# A nanobody against a nucleoside 2-deoxyribosyltransferase

The target was nucleoside 2-deoxyribosyltransferase from a Caldilineaceae bacterium.

Target sequence: MPMQNIAICGSMTFIEQMRALCNELEAKGHRVFLPQDDEFDYQMRNAEAQIARKQKYIDDHLTKIRMSDAVLIANYDKHGVAGYIGPNTLMEMAFAYALGKEIWLLHAPGAQACQVEVLGLQPTVLEGFLQHLPNK

Starting nanobody, numbered sequentially along the chain: QVQLQESGGGLVQAGGSLRLSCAASAAILKNYFIGWYRQAPGKERAAAAAATLSGGNIAADSVKGRFTISRDNAKNTVYLQMNSLKPEDTAVYYCAAFHGRRAGGDYWGQGTQVTVSS

Folding the sequences together gives this model.
Amino acid sequence: MPMQNIAICGSMTFIEQMRALCNELEAKGHRVFLPQDDEFDYQMRNAEAQIARKQKYIDDHLTKIRMSDAVLIANYDKHGVAGYIGPNTLMEMAFAYALGKEIWLLHAPGAQACQVEVLGLQPTVLEGFLQHLPNK
Amino acid sequence: QVQLQESGGGLVQAGGSLRLSCAASAAILKNYFIGWYRQAPGKERAAAAAATLSGGNIAADSVKGRFTISRDNAKNTVYLQMNSLKPEDTAVYYCAAFHGRRAGGDYWGQGTQVTVSS
């Protein structure tokens, strides 16, 4: 596979694993956007502030995806769900779909509320191995 | 018509710094993200960094902490500050304008050469 610009998407719970994915992809010559490590997890702010902050995060992620050729969905297990996909990650998959970007799903999605939506976005499932990306 | 013009490239020693500029119209800066890509000889264009309309500043991991974007709306210019440069940063650098919230035409500059010597 020629060099690809790749946005890694997933819960910040998986930041350690996403950094490992990033290192492996960069070792193969790819360019990677990681999710930002955002320590300011605000709570109990007024609705206007929450909405403005969400808009910024949406724009940031949309920009990463727009600049990329593919998204890699780091859907590790969480909350007793195999291949967990949270609301932000599902939204990013939808951005990639609408923008015509490749969607690479690291693990098959287990039973969860959005499973049908995830599969309907027609991702390429890597079965847990980056070696399953096309073209070594 | 729509024009993006990069400047500020040149030769620099490893460990050094350069600041690239991307001049754009006020209309472009109002509605578009400005991103930077780079292309080494024989390689495909690699994403480096971008500034968003909502104040985001994103960078590919390979340049995070070393490359910083800022914009000066009074001068209609976006800057890419490149610090701690390495020989592998050698490339033609392009600024590009993307409509950040919907699909649309992309605009690209002509590129400026950055060469980092060891």

All structures and binding effects here were computed, so experiments might show something different.

## 1. G56S/F98V

I'd call G56S/F98V a heavy loser for predicted binding, and the starting design remained the baseline. In the nanobody, CDR2 residue G56 had only grazed target K56 and D60, while CDR3 residue F98 had packed against target R66. The mutant had no reliable pose, so I couldn't tell whether the added serine side chain or the small, branched valine was responsible.

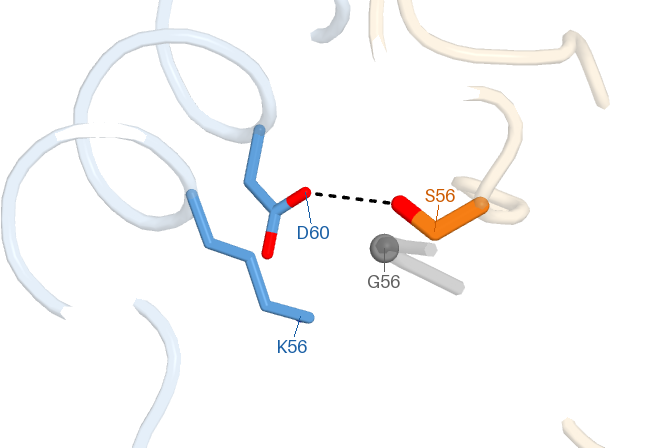
G56S near target K56 and D60, with the old side chain in gray, the new one in orange and target residues in blue. Here and below, any dashes link polar atoms that lie close in one sampled model; some don't hold up in repeat predictions, and the text doesn't count them.

## 2. F33R/S54R

Here F33R/S54R lowered predicted binding sharply. F33, in CDR1, had rested against target D59 and T63. S54, in CDR2, had touched target K56 and D59 and hydrogen-bonded to the latter. Arginine might seem a natural partner for that aspartate, but the model could not place this mutant with confidence. Bulk or repulsion from nearby target K56 and R66 may have interfered, though neither replacement could be singled out.

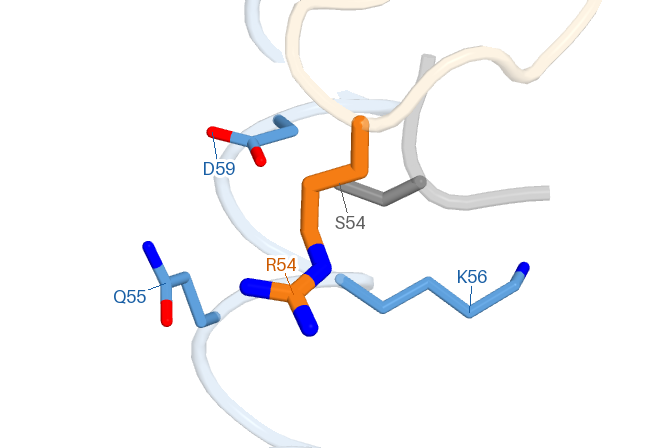
S54R with target Q55, K56 and D59.

## 3. T52S

Per the model, T52S probably enhanced recognition of the target, and it became the baseline. The CDR2 threonine had packed against target T63. Serine instead lay against D59 and D60 on the same helix and hydrogen-bonded to D60, while nanobody F33 gained contacts with target R66 and M67. I suspect that removing the methyl group let the hydroxyl reach the carboxylate and the neighboring ring settle differently.

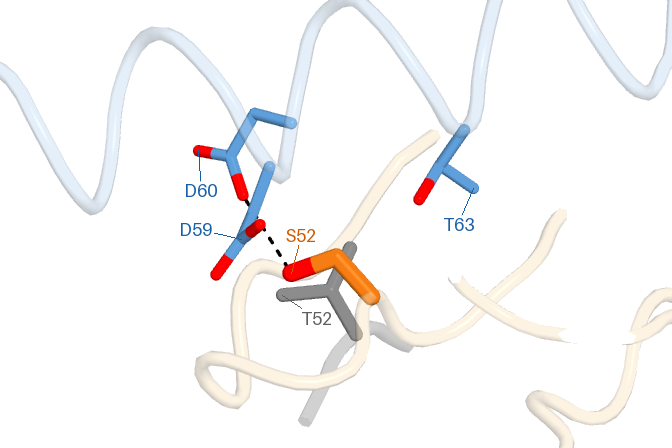
T52S with target D59, D60 and T63.

## 4. F33Y/G104E

I'd call F33Y/G104E a loser for predicted binding, by a wide margin. Nanobody F33 had packed against target T63, R66 and M67. Tyrosine kept T63 and R66 but lost M67, as did framework A47. In CDR3, where G104 had scarcely reached target R66, glutamate made a backbone hydrogen bond to it, and framework E44 gained packing and a hydrogen bond at target M3.

Those gains evidently did not compensate. The tyrosine hydroxyl may have suited the nonpolar methionine surface poorly, but losing a flexible glycine could also have hurt.

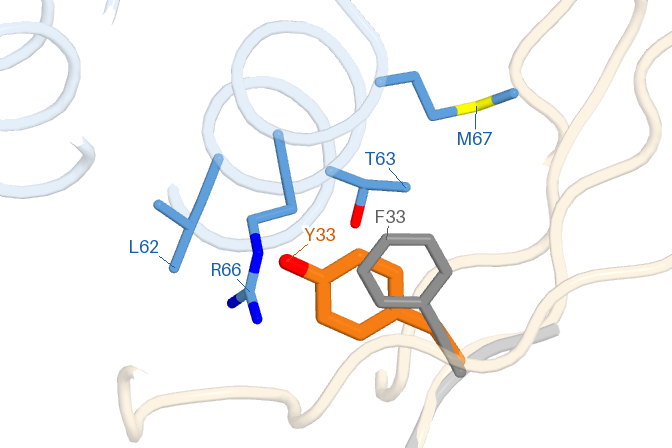
F33Y with target L62, T63, R66 and M67.

## 5. F98L/G100L

Here F98L/G100L raised predicted binding, and both CDR3 replacements were carried forward. Leucine at 98 packed against target R66, as phenylalanine had. G100 had hardly touched target L62, whereas L100 spread across D59, L62 and T63. Nanobody D106 also formed a salt bridge with R66, although A47 lost its packing on target M67 and S52 its packing on D59.

Covering exposed helix surface with a hydrophobic side chain was an attractive explanation, but the gain belonged to the pair.

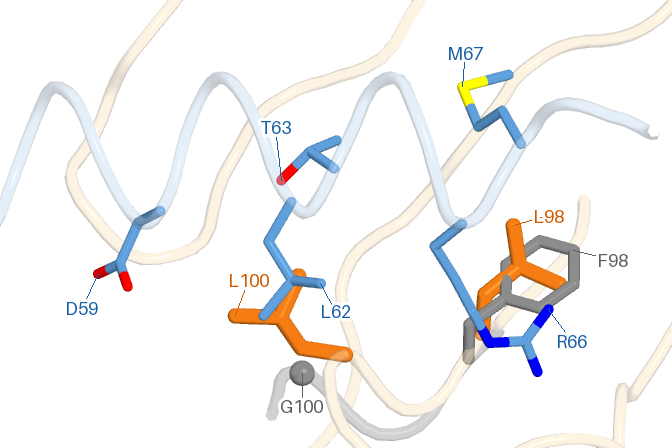
F98L and G100L with target D59, L62, T63, R66 and M67.

## 6. D106S

Per the model, D106S probably impaired recognition of the target severely. It removed the CDR3 carboxylate that had paired with target R66, and the nanobody adopted a different pose, with S106 hydrogen-bonded to target D60. I inferred that the salt bridge had helped hold the baseline orientation, a job that a short, neutral side chain could not do.

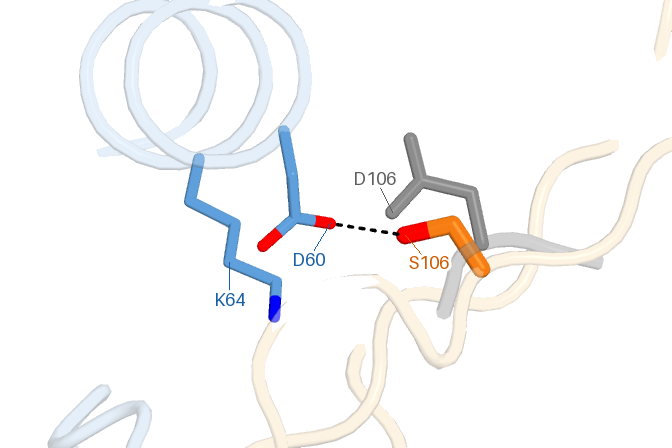
D106S with target D60 and K64, with the old binder laid onto the new pose.

## 7. S54N

I'd call S54N about neutral for predicted binding, so the baseline kept its serine. Asparagine preserved the hydrogen bond to target D59 but gave up the packing against K56 and D59, and nearby S52 stopped packing against target D60. This suggested that the hydrogen bond mattered more at this CDR2 position than the surrounding packing.

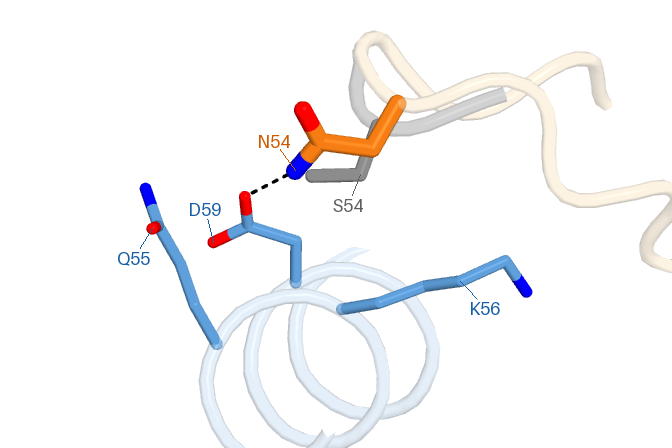
S54N with target Q55, K56 and D59.

## 8. G56F/D106Y

Here G56F/D106Y lowered predicted binding drastically and left no dependable pose. It put an aromatic ring where the CDR2 glycine had skirted target K56 and D60, and another in place of the aspartate paired with target R66. Given D106S, losing that charge might have been enough, so the cost of G56F itself remained unknown.

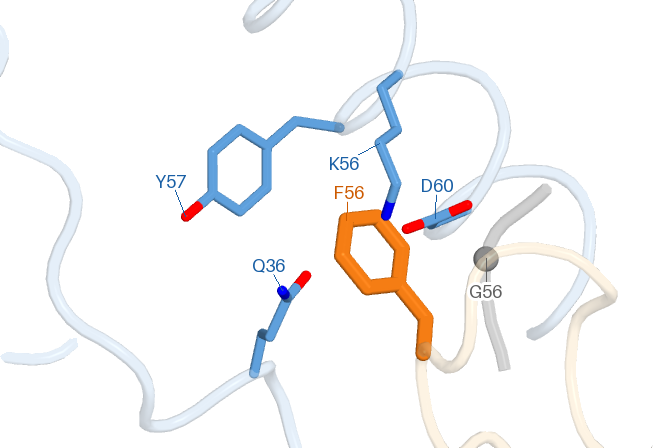
G56F with target Q36, K56, Y57 and D60, with the mutant laid onto the earlier design's pose.

## 9. S54Q/A59F

Per the model, S54Q/A59F probably improved recognition of the target, and this CDR2 pair entered the baseline. Like serine, Q54 packed against target K56 and D59 and hydrogen-bonded to D59. Nanobody position 59 only brushed target F33, whether as alanine or phenylalanine, and S52 lost its packing against target D60.

The contacts did not explain the gain. Glutamine's longer reach may have suited the helix surface, but A59F could equally have contributed.

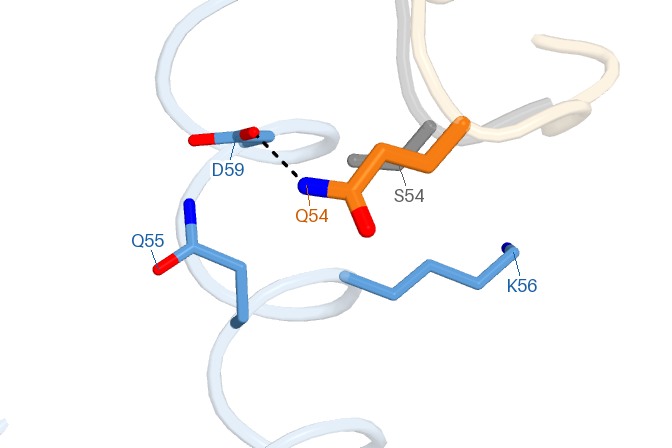
S54Q with target Q55, K56 and D59.

## 10. L100F/A103V

I'd call L100F/A103V a major loser for predicted binding. In CDR3, L100 had covered target D59, L62 and T63, but phenylalanine retained only L62. V103 packed against target L99, which alanine had barely reached. Farther away, framework E44 lost its packing on target M3, and framework R45 lost its backbone hydrogen bond to target N5.

One or both larger side chains may have shifted the nanobody enough to loosen its framework contacts.

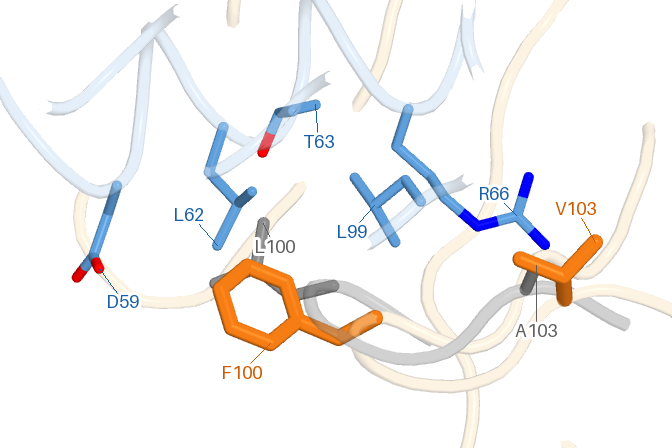
L100F and A103V with target D59, L62, T63, R66 and L99.

## 11. L100I

Here L100I kept predicted binding roughly steady, and leucine stayed in the baseline. Isoleucine still packed against target D59 and L62 but no longer against T63. The site therefore seemed to accept either aliphatic shape, and the T63 contact looked dispensable for this CDR3 residue.

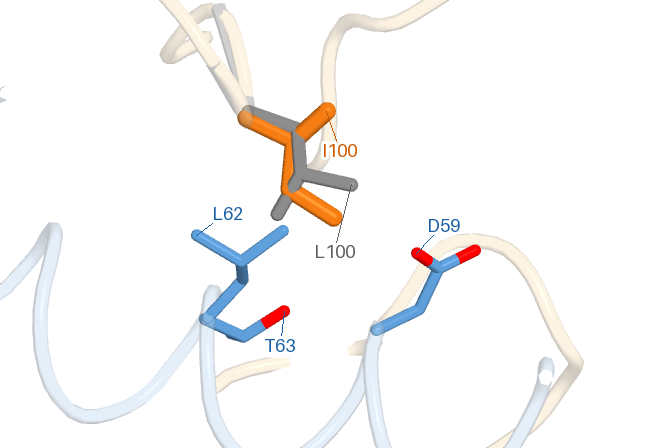
L100I with target D59, L62 and T63.

## 12. R102F

Per the model, R102F probably weakened recognition of the target greatly. The backbone hydrogen bond from this CDR3 position to target R66 survived, and the changes lay elsewhere. Nanobody L100 lost its packing on target D59, and R45 again lost its backbone bond to target N5. Framework E44 gained a hydrogen bond to the backbone of target M3, and framework D61 gained packing on target L34.

Exchanging a flexible, charged side chain for a ring may have reseated the loop and framework, but the local contacts did not show why arginine was preferred.

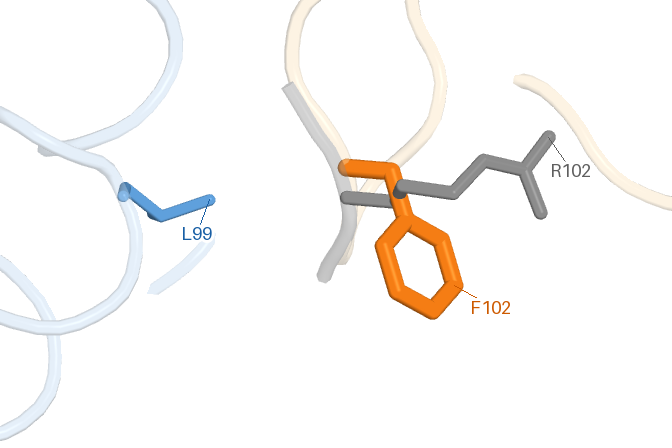
R102F with target L99.

## 13. Q54T

I'd call Q54T a loser for predicted binding. Glutamine had packed against target K56 and D59 and hydrogen-bonded to D59, while threonine kept only the D59 packing. CDR3 residue R101 gained a salt bridge to D59, but framework S62 lost its backbone hydrogen bond to target E26.

Serine, asparagine and glutamine at 54 had all hydrogen-bonded to D59, and asparagine had lost the K56 contact without evident cost. The missing hydrogen bond was thus a plausible cause, perhaps because threonine's branching misdirected its hydroxyl.

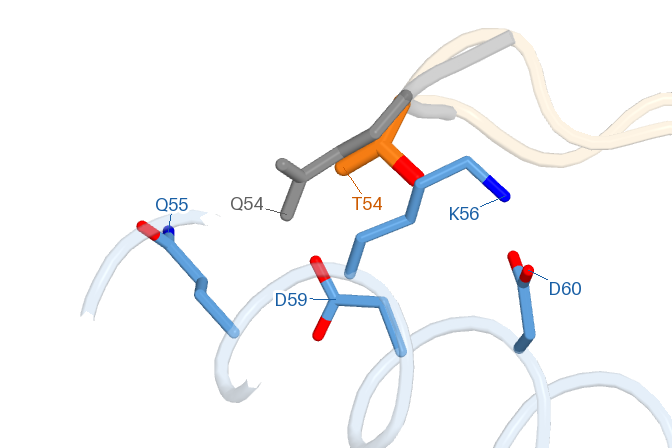
Q54T with target Q55, K56, D59 and D60.

## 14. G35L

Here G35L lowered predicted binding steeply, with no convincing pose for the mutant. This CDR1 glycine had lain just within reach of target M67, which nanobody F33, Y37 and A50 also contacted. Leucine might seem a good match for methionine, but I suspect the glycine had provided the room that M67 needed.

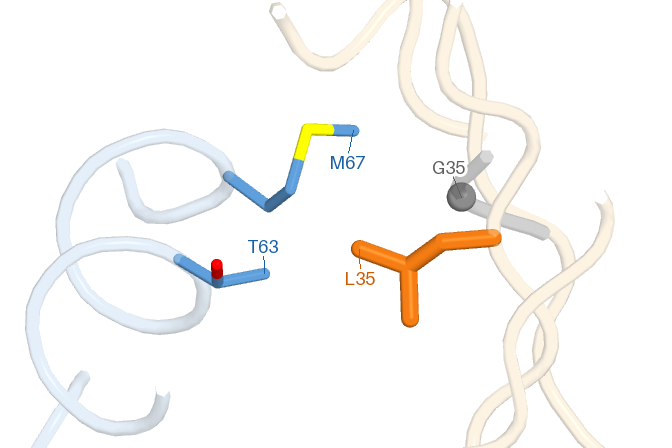
G35L with target T63 and M67.

## 15. F33W

Per the model, F33W probably did severe damage to recognition of the target. The CDR1 phenylalanine had fitted against target T63, R66 and M67, and with tryptophan no trustworthy pose emerged. The larger ring likely overfilled that space. This agreed with the poor showing of the tyrosine and arginine mutants, although each of those had carried a second replacement.

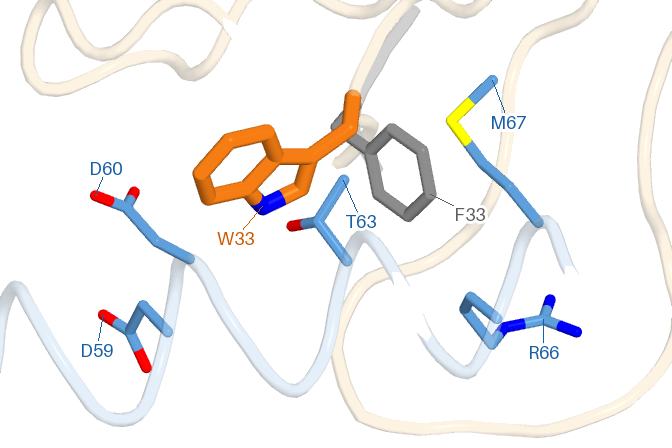
F33W with target D59, D60, T63, R66 and M67.

## The final design and what the target wants

The best design was mutant 9, carrying T52S/S54Q/A59F/F98L/G100L. It had a confidently modelled interface and was predicted to bind far better than the starting nanobody.

Final sequence: QVQLQESGGGLVQAGGSLRLSCAASAAILKNYFIGWYRQAPGKERAAAAAASLQGGNIFADSVKGRFTISRDNAKNTVYLQMNSLKPEDTAVYYCAALHLRRAGGDYWGQGTQVTVSS

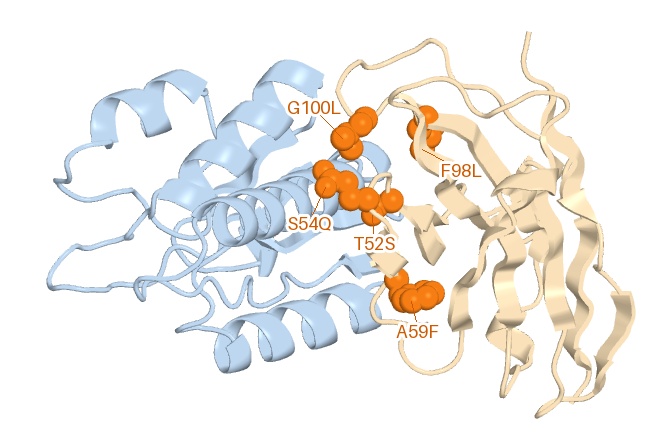
The whole final complex, with the target in pale blue, the binder in pale orange and side chains that differ from the start as orange spheres.

The predictions favored a close fit along the target helix from K56 to M67. At its acidic patch they favored hydrogen-bond donors, with serine at nanobody position 52 facing target D60 and glutamine at 54 facing D59. Serine or asparagine at 54 also made that bond, while threonine did not.

Farther along, they favored phenylalanine at nanobody position 33 against target T63, R66 and M67, glycine at 35 beside M67, and leucine or isoleucine at 100 against D59 and L62. Target R66 was served by packing from nanobody L98, backbone hydrogen bonds from H99 and R102, and a salt bridge from D106. The framework added backbone hydrogen bonds from R45 and A47 to target N5 and from D61 to target V32, although those positions were never varied.

The predictions argued against enlarging nanobody positions 33 or 35, removing the charge at 106, or putting phenylalanine at 102. Replacing G56 or G104, or introducing F100 or V103, also looked risky, but those replacements were only tried in pairs.